# Substitutions in a minibinder against the phosphocarrier protein HPr

The starting design was a helical minibinder of 73 residues that could not be placed on its target with any confidence. That target was HPr, a bacterial phosphocarrier protein from the Terrabacteria group. All structures and outcomes here are predictions from a structural model, plausible but untested by experiment.

Target sequence: MKETTVMVNNKVGLHARPASLFVQAAAKYSSNIQVSCKDPDTKELREANAKSILGVLTLGVFQGMDITIKADGEDEAQAVEVLAELVKNNFGED

Starting binder sequence: MSPEERERLRREFVRRIRSISRQYREIQLSLGLDVNIPEAYEELKRWIKKNFPKAGALFEEDAKRIFYEIMTQ

Computed backbone of the complex, before any changes:
């Protein structure tokens, strides 16, 4: 299993086109991929399957929140690296 | 709860449900995915229960109708 934590800095967070791009990228890997965050007020852990559109959309990630990407499988290192880079590059949005 | 407060709560809830349902539909179409709509609705229901326990209990039929309408367009 590999994991990394990155901050989401794009204006809309994990919604709309960023969410679509994230799910598309996750779907290319055979690993089981979970994405999680903590509610900024309650600190409650929220988790979703990174390959689930509704899971990612309902995670409630907005600008400035950290997310943790966990991948477990044959391609776990590549999955984490590519997804983390997508987030770091603001999903191609400037 | 007064009728005015109930309607305000309903309107806010419906707006949120419509927004997330449209985003889901848009992504589903862009990816060319076949979706089991009843299963997707069960996932939405769990999220509603967690995030909108009061409105979710009051307006469940509104949420279901809206989600199914959007997903079958």
């Amino acid at each position: 299993m590999k994991e990394t934590t990155v901050m989401v800095n794009n204006k809309v967070g994990l919604h709309a086109r960023p969410a679509s791009l994230f799910v598309q990228a996750a779907a290319k890997y055979s690993s089981n991929i979970q994405v999680s965050c903590k509610d900024p007020d309650t600190k409650e852990l929220r988790e979703a399957n990174a390959k689930s559109i509704l899971g990612v959309l309902t995670l409630g990630v907005f600008q400035g929140m950290d997310i943790t990407i966990k991948a477990d499988g044959e391609d776990e290192a590549q999955a984490v690296e590519v997804l983390a880079e997508l987030v770091k590059n603001n999903f191609g949005e400037d | 709860m007064s009728p005015e407060e109930r309607e305000r709560l309903r309107r806010e809830f419906v707006r949120r449900i419509r927004s997330i349902s449209r985003q889901y539909r848009e992504i589903q179409l862009s990816l060319g995915l076949d979706v089991n709509i009843p299963e997707a609705y069960e996932e939405l229901k769990r999220w509603i229960k967690k995030n909108f326990p009061k409105a979710g209990a009051l307006f469940e039929e509104d949420a279901k109708r809206i989600f199914y309408e959007i997903m079958t367009q």

## 1. Y24H+Q28G

Binder residues Y24 and Q28 lay in helix 1, with no assignable partners. Once Y24H+Q28G was made, the binder was predicted to grip more loosely than the starting design, which remained the running best. The variant had no reliable placement either, so contacts could not explain the drop.

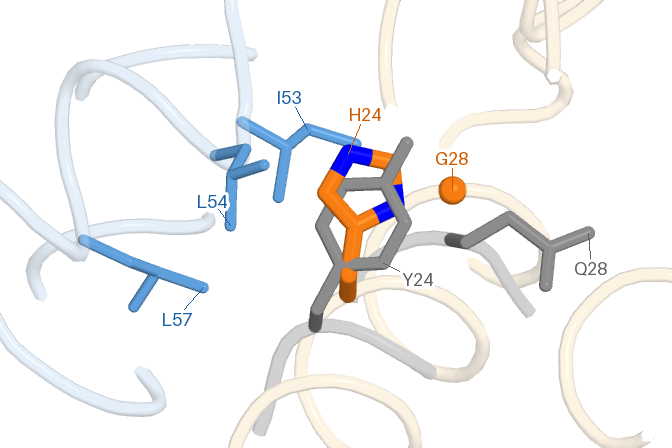
Y24H+Q28G is shown beside target I53, L54 and L57, with old side chains gray, new ones orange and target residues blue. Here and below, any dashes link polar atoms that lie close in one sampled model; only those that persist from model to model count as bonds in the text.

## 2. L44Q+W47N

L44 and W47, in binder helix 2, likewise had no defined partners. With L44Q+W47N, the binder was predicted to bind far more readily, and this variant became the running best.

It now sat in a definite position. Q44 lay against target L54 and hydrogen-bonded to target T58, which N47 also touched. Removing the bulky tryptophan may have let the helix settle onto HPr, although neither substitution was tried alone.

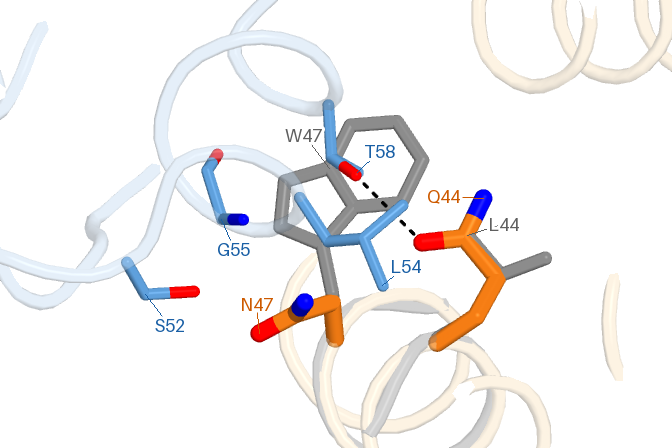
L44Q+W47N is shown with target S52, L54, G55 and T58, the old binder superposed on the new pose.

## 3. Q23M+F52L

Q23, in helix 1, rested against target H15 and L57 and hydrogen-bonded to the backbone of target A16. The binder's loop residue F52 covered target R46 and T58. The modelled interaction of this variant lost strength against the running best.

M23 kept the packing but not the hydrogen bond, and L52 only grazed target T58. Losing the polar anchor may have contributed, and new contacts with target G55 and L54 elsewhere did not make up the difference.

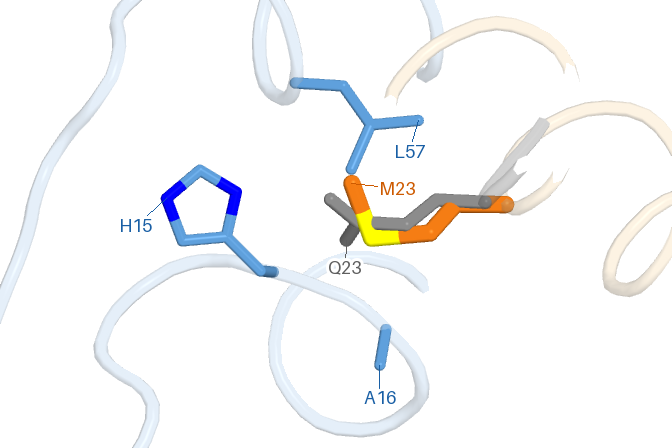
Q23M is shown with target H15, A16 and L57.

## 4. R16S+I27L

In helix 1, R16 sat near another positive charge, target R46, while I27 nestled against target A16, S20 and I53. The variant was predicted to underperform the running best by a wide margin.

S16 made no lasting contact, and L27 kept the isoleucine's partners. Binder N51 gained a hydrogen bond to target T58, but F52 left that threonine and binder K50 lost its salt bridge to target E47. Leucine's different branching may have shifted how the helices sat.

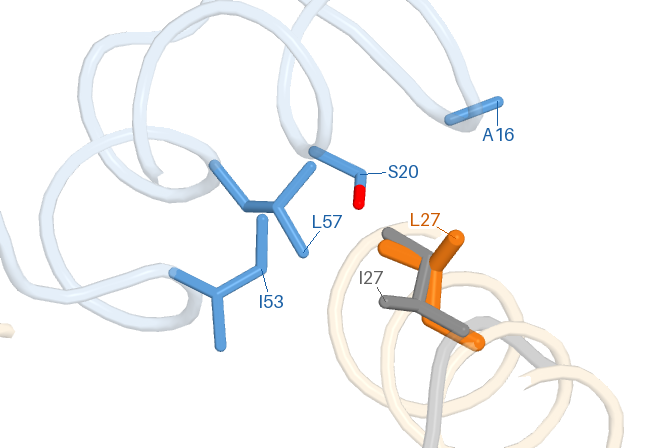
I27L is shown with target A16, S20, I53 and L57.

## 5. Q28Y+N51Q

Q28 only brushed target I53, whereas N51, in helix 2, touched target R46 and hydrogen-bonded to the backbone of target E47. Once both were replaced, the expected grip was about as tight as that of the running best, which was retained.

Y28 found no steady partner. Q51 lost the backbone bond but lay against target R46, T58 and L59, while helix 1 traded target H15 and A16 contacts for others at target L57 and Q24. Gains and losses probably cancelled.

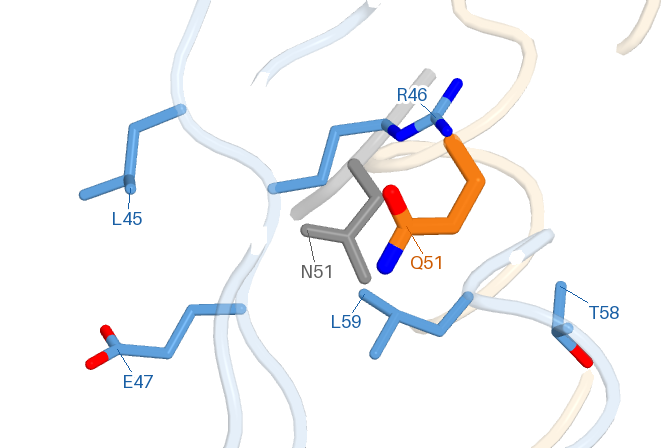
N51Q is shown with target L45, R46, E47, T58 and L59.

## 6. Q23I+N47S

Q23 engaged target H15, A16 and L57, and N47 leaned on target T58. Carrying Q23I+N47S, the binder was predicted to bind much less readily than the running best.

Its placement became uncertain. Isoleucine has no side-chain hydrogen bonds to offer, and serine has less reach than asparagine, so both helices may have lost a foothold.

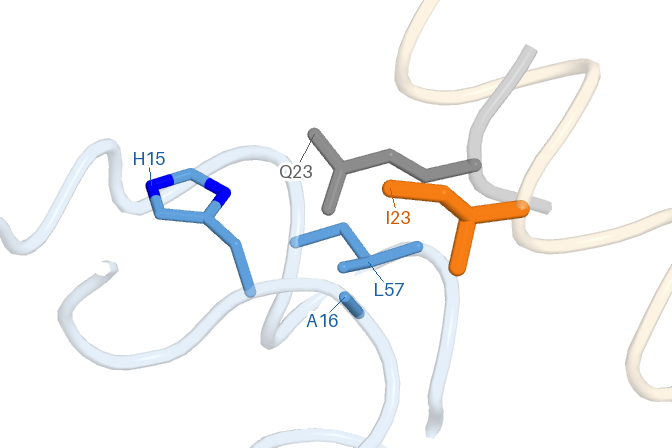
Q23I is shown with target H15, A16 and L57.

## 7. Y24Q+A40V

Y24 lay across target I53 and L54, and A40, in helix 2, just reached that leucine. The computed interaction lost a great deal of strength against the running best.

Again, no dependable pose emerged. Glutamine would cover this hydrophobic patch poorly compared with an aromatic ring, and valine might crowd its edge. Either could have been responsible.

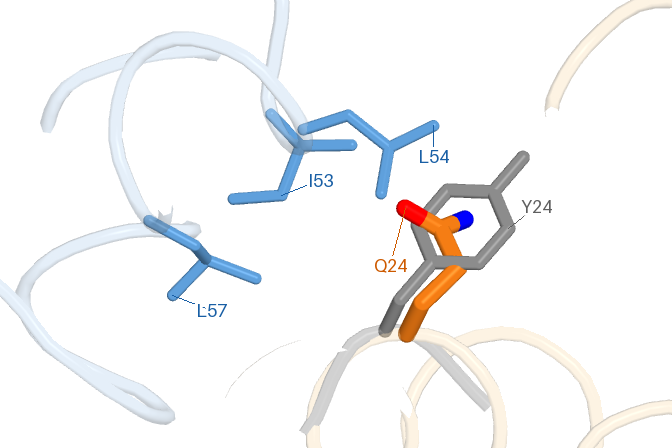
Y24Q is shown with target I53, L54 and L57, the variant superposed on the earlier design's pose.

## 8. Q44L+K50H

Q44 touched target L54 and hydrogen-bonded to target T58. Further along helix 2, K50 formed its salt bridge with target E47. The variant was predicted to outperform the running best and took its place, carrying W47N forward.

The restored L44 still met target L54, and H50 rested on target E47 without a salt bridge. Meanwhile N47 picked up target G55, and N51 hydrogen-bonded to target T58. A closer fit of helix 2 may have outweighed the lost polar interactions, though the credit cannot be divided between the substitutions.

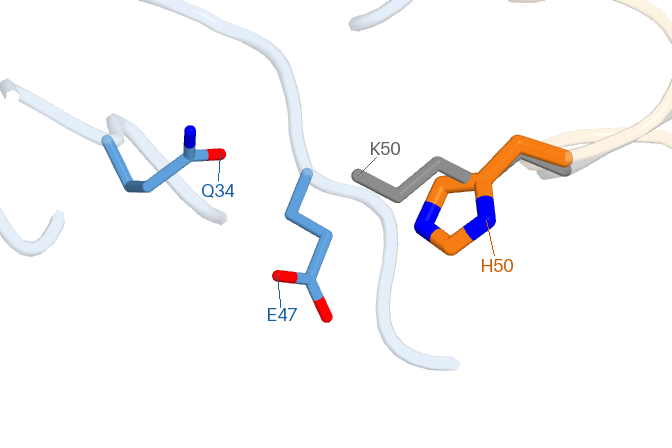
K50H is shown with target Q34 and E47.

## 9. I27L+N51Q

I27 sat against target A16, S20 and I53, while N51 touched target R46 and hydrogen-bonded to target T58 and the E47 backbone. Once I27L+N51Q was made, the predicted grip was far looser than that of the new running best.

L27 kept the same neighbours. Q51 held the backbone bond but merely touched T58, and both it and F52 were now off target R46. Two large drops shared I27L, which casts suspicion on leucine's shape without isolating it.

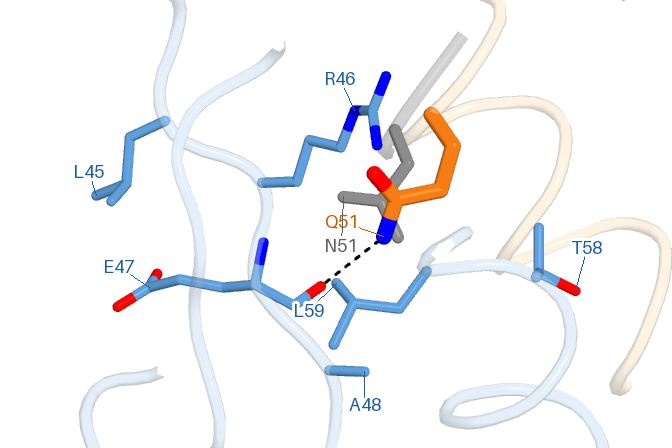
N51Q is shown with target L45, R46, E47, A48, T58 and L59.

## 10. E43L+F52W

E43, in helix 2, hydrogen-bonded to target S52 and touched target L54, while F52 covered target R46 and T58. With E43L+F52W, the binder was expected to bind much as before, and the running best stood.

L43 kept only the leucine contact. W52 stayed on R46 and hydrogen-bonded to the backbone of target T58, perhaps offsetting the bond lost at S52.

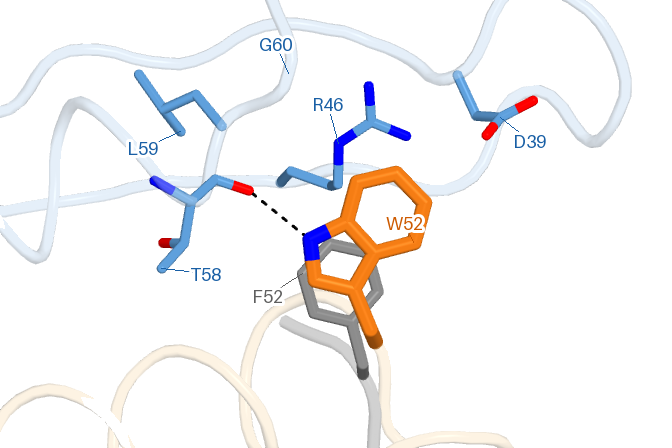
F52W is shown with target D39, R46, T58, L59 and G60.

## 11. R16F+Q28M

R16 still faced the like charge of target R46, and Q28 skimmed target I53. The modelled interaction roughly kept the strength of the running best, without displacing it.

F16 lay against target T58 and G60, M28 stayed peripheral, and binder F67 reached target L54. However, N51 lost its hydrogen bond to target T58, which may have cancelled any benefit from added packing and reduced repulsion.

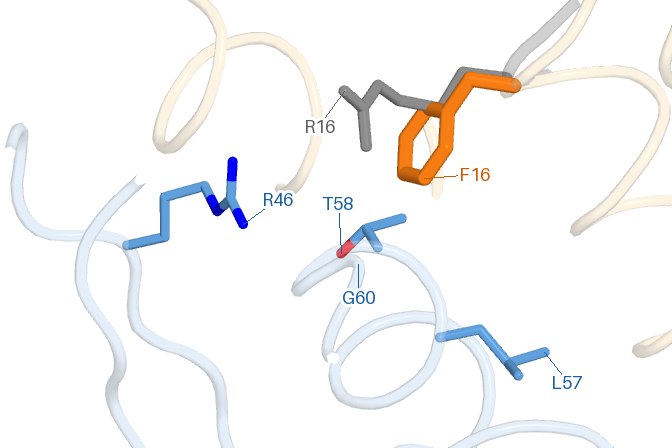
R16F is shown with target R46, L57, T58 and G60.

## 12. L31H+F52Y

L31, in helix 1, made glancing contact with target S20 and Q24, and F52 lay on target R46 and T58. The variant was predicted to perform like the running best and was not kept.

H31 remained marginal. Y52 preserved the ring's packing and added a hydrogen bond to the backbone of target T58, possibly worth little more than the bond to water it would replace.

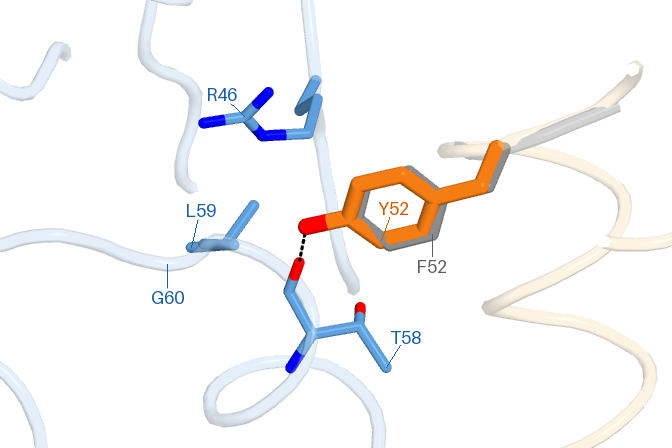
F52Y is shown with target R46, T58, L59 and G60.

## 13. H50R+F52A

H50 rested on target E47, and F52 on target R46 and T58. After H50R+F52A, the computed grip was about as tight as before, leaving the running best unchanged.

R50 formed a salt bridge with target E47 and hydrogen-bonded to its backbone and to target Q34. A52 made no persistent contact, and N51 lost its bond to target T58, whose backbone now bonded to R16. The new polar contacts may have compensated for the missing ring.

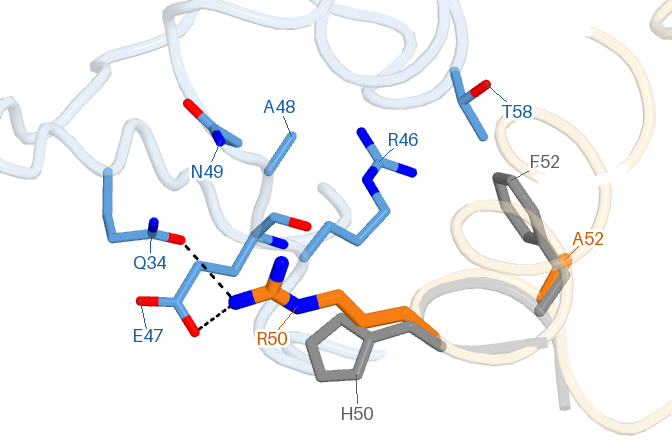
H50R+F52A is shown with target Q34, R46, E47, A48, N49 and T58.

## 14. Q23E+N51S

Both amides bonded to the target's backbone, Q23 at A16 and N51 at E47, and N51 also engaged target R46 and T58. With Q23E+N51S, the binder was predicted to bind less readily than the running best.

E23 kept the glutamine's contacts and added a hydrogen bond to target H15. S51 bonded only to the backbone of target T58, while H50 and F52 came off target E47 and R46, respectively. Losing that strand is a plausible cause, although the new negative charge may also have mattered.

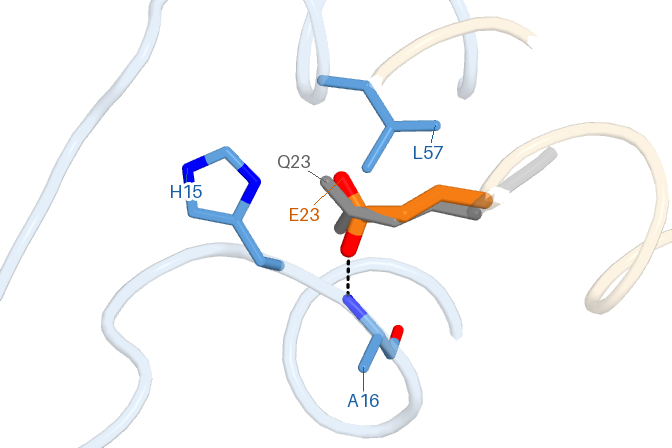
Q23E is shown with target H15, A16 and L57.

## 15. I27W+E43H

I27 fitted against target A16, S20 and I53, and E43 engaged target S52 and L54. The predicted interaction lost strength against the running best.

W27 hydrogen-bonded to target S20 but left A16. H43 lost the bond to target S52 and scarcely reached L54, and N51 lost its bond to target T58. The indole may have been too large for the site, with the histidine adding to the cost.

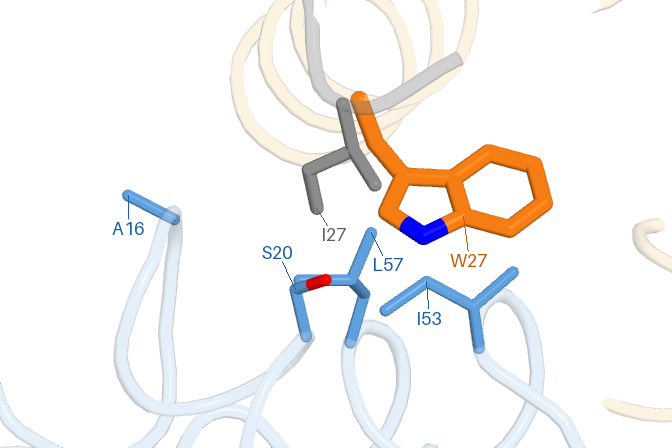
I27W is shown with target A16, S20, I53 and L57.

## 16. R16Y+A40S

R16 lay near target R46, and A40 at the fringe of target L54. The variant was predicted to underperform the running best.

S40 stayed marginal. Y16 met target H15 and F62, hydrogen-bonding to the histidine and to the backbone of target L57 and G60. Yet Q23 left target H15, N47 left target G55, and N51 lost its bond to target T58. Accommodating the tyrosine may have unsettled more valuable contacts.

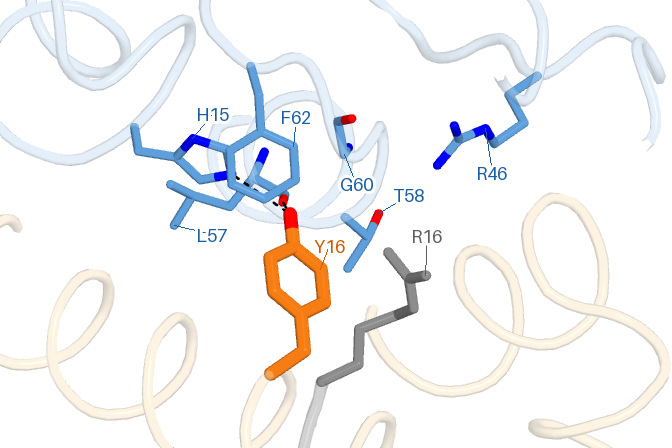
R16Y is shown with target H15, R46, L57, T58, G60 and F62.

## What HPr wants from a binder

The overall best was variant 8, predicted to bind far better than the starting design while differing only by W47N+K50H.

Final binder sequence: MSPEERERLRREFVRRIRSISRQYREIQLSLGLDVNIPEAYEELKRNIKHNFPKAGALFEEDAKRIFYEIMTQ

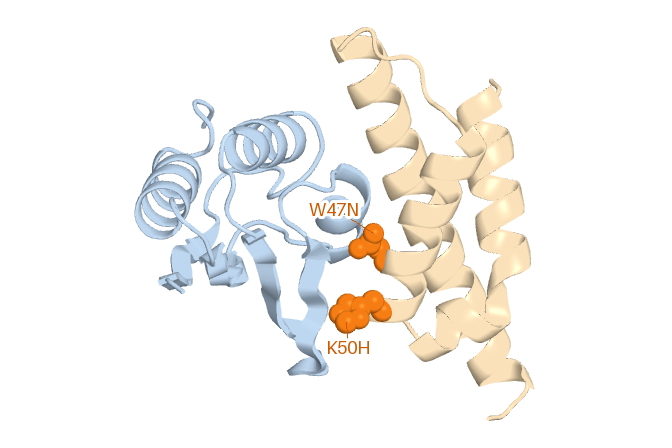
The final complex is shown with the target pale blue, the binder pale orange and the W47N+K50H side chains as orange spheres.

The predictions favor hydrophobic cover for the target's helical patch of I53, L54, L57 and T58, supplied by binder I20, aromatic Y24, β-branched I27 and L44. They favor a compact residue such as asparagine at binder position 47, against target G55 and T58.

Around that core, they favor polar side chains of suitable reach: Q23 to the backbone of target A16, E43 to target S52, and N51 to target T58 and the E47 backbone. Binder H50 and F52 covered the target's strand at E47 and R46, though both positions tolerated some alternatives.

Because substitutions came in pairs, the cautions are inferences. The predictions argue against bulk at binder position 47, reshaping I27, replacing the Y24 ring or the Q23 amide, and shortening N51. Extra contacts from positions 16 and 52 brought no predicted gain, so a new contact is best judged by what happens to the rest of the interface.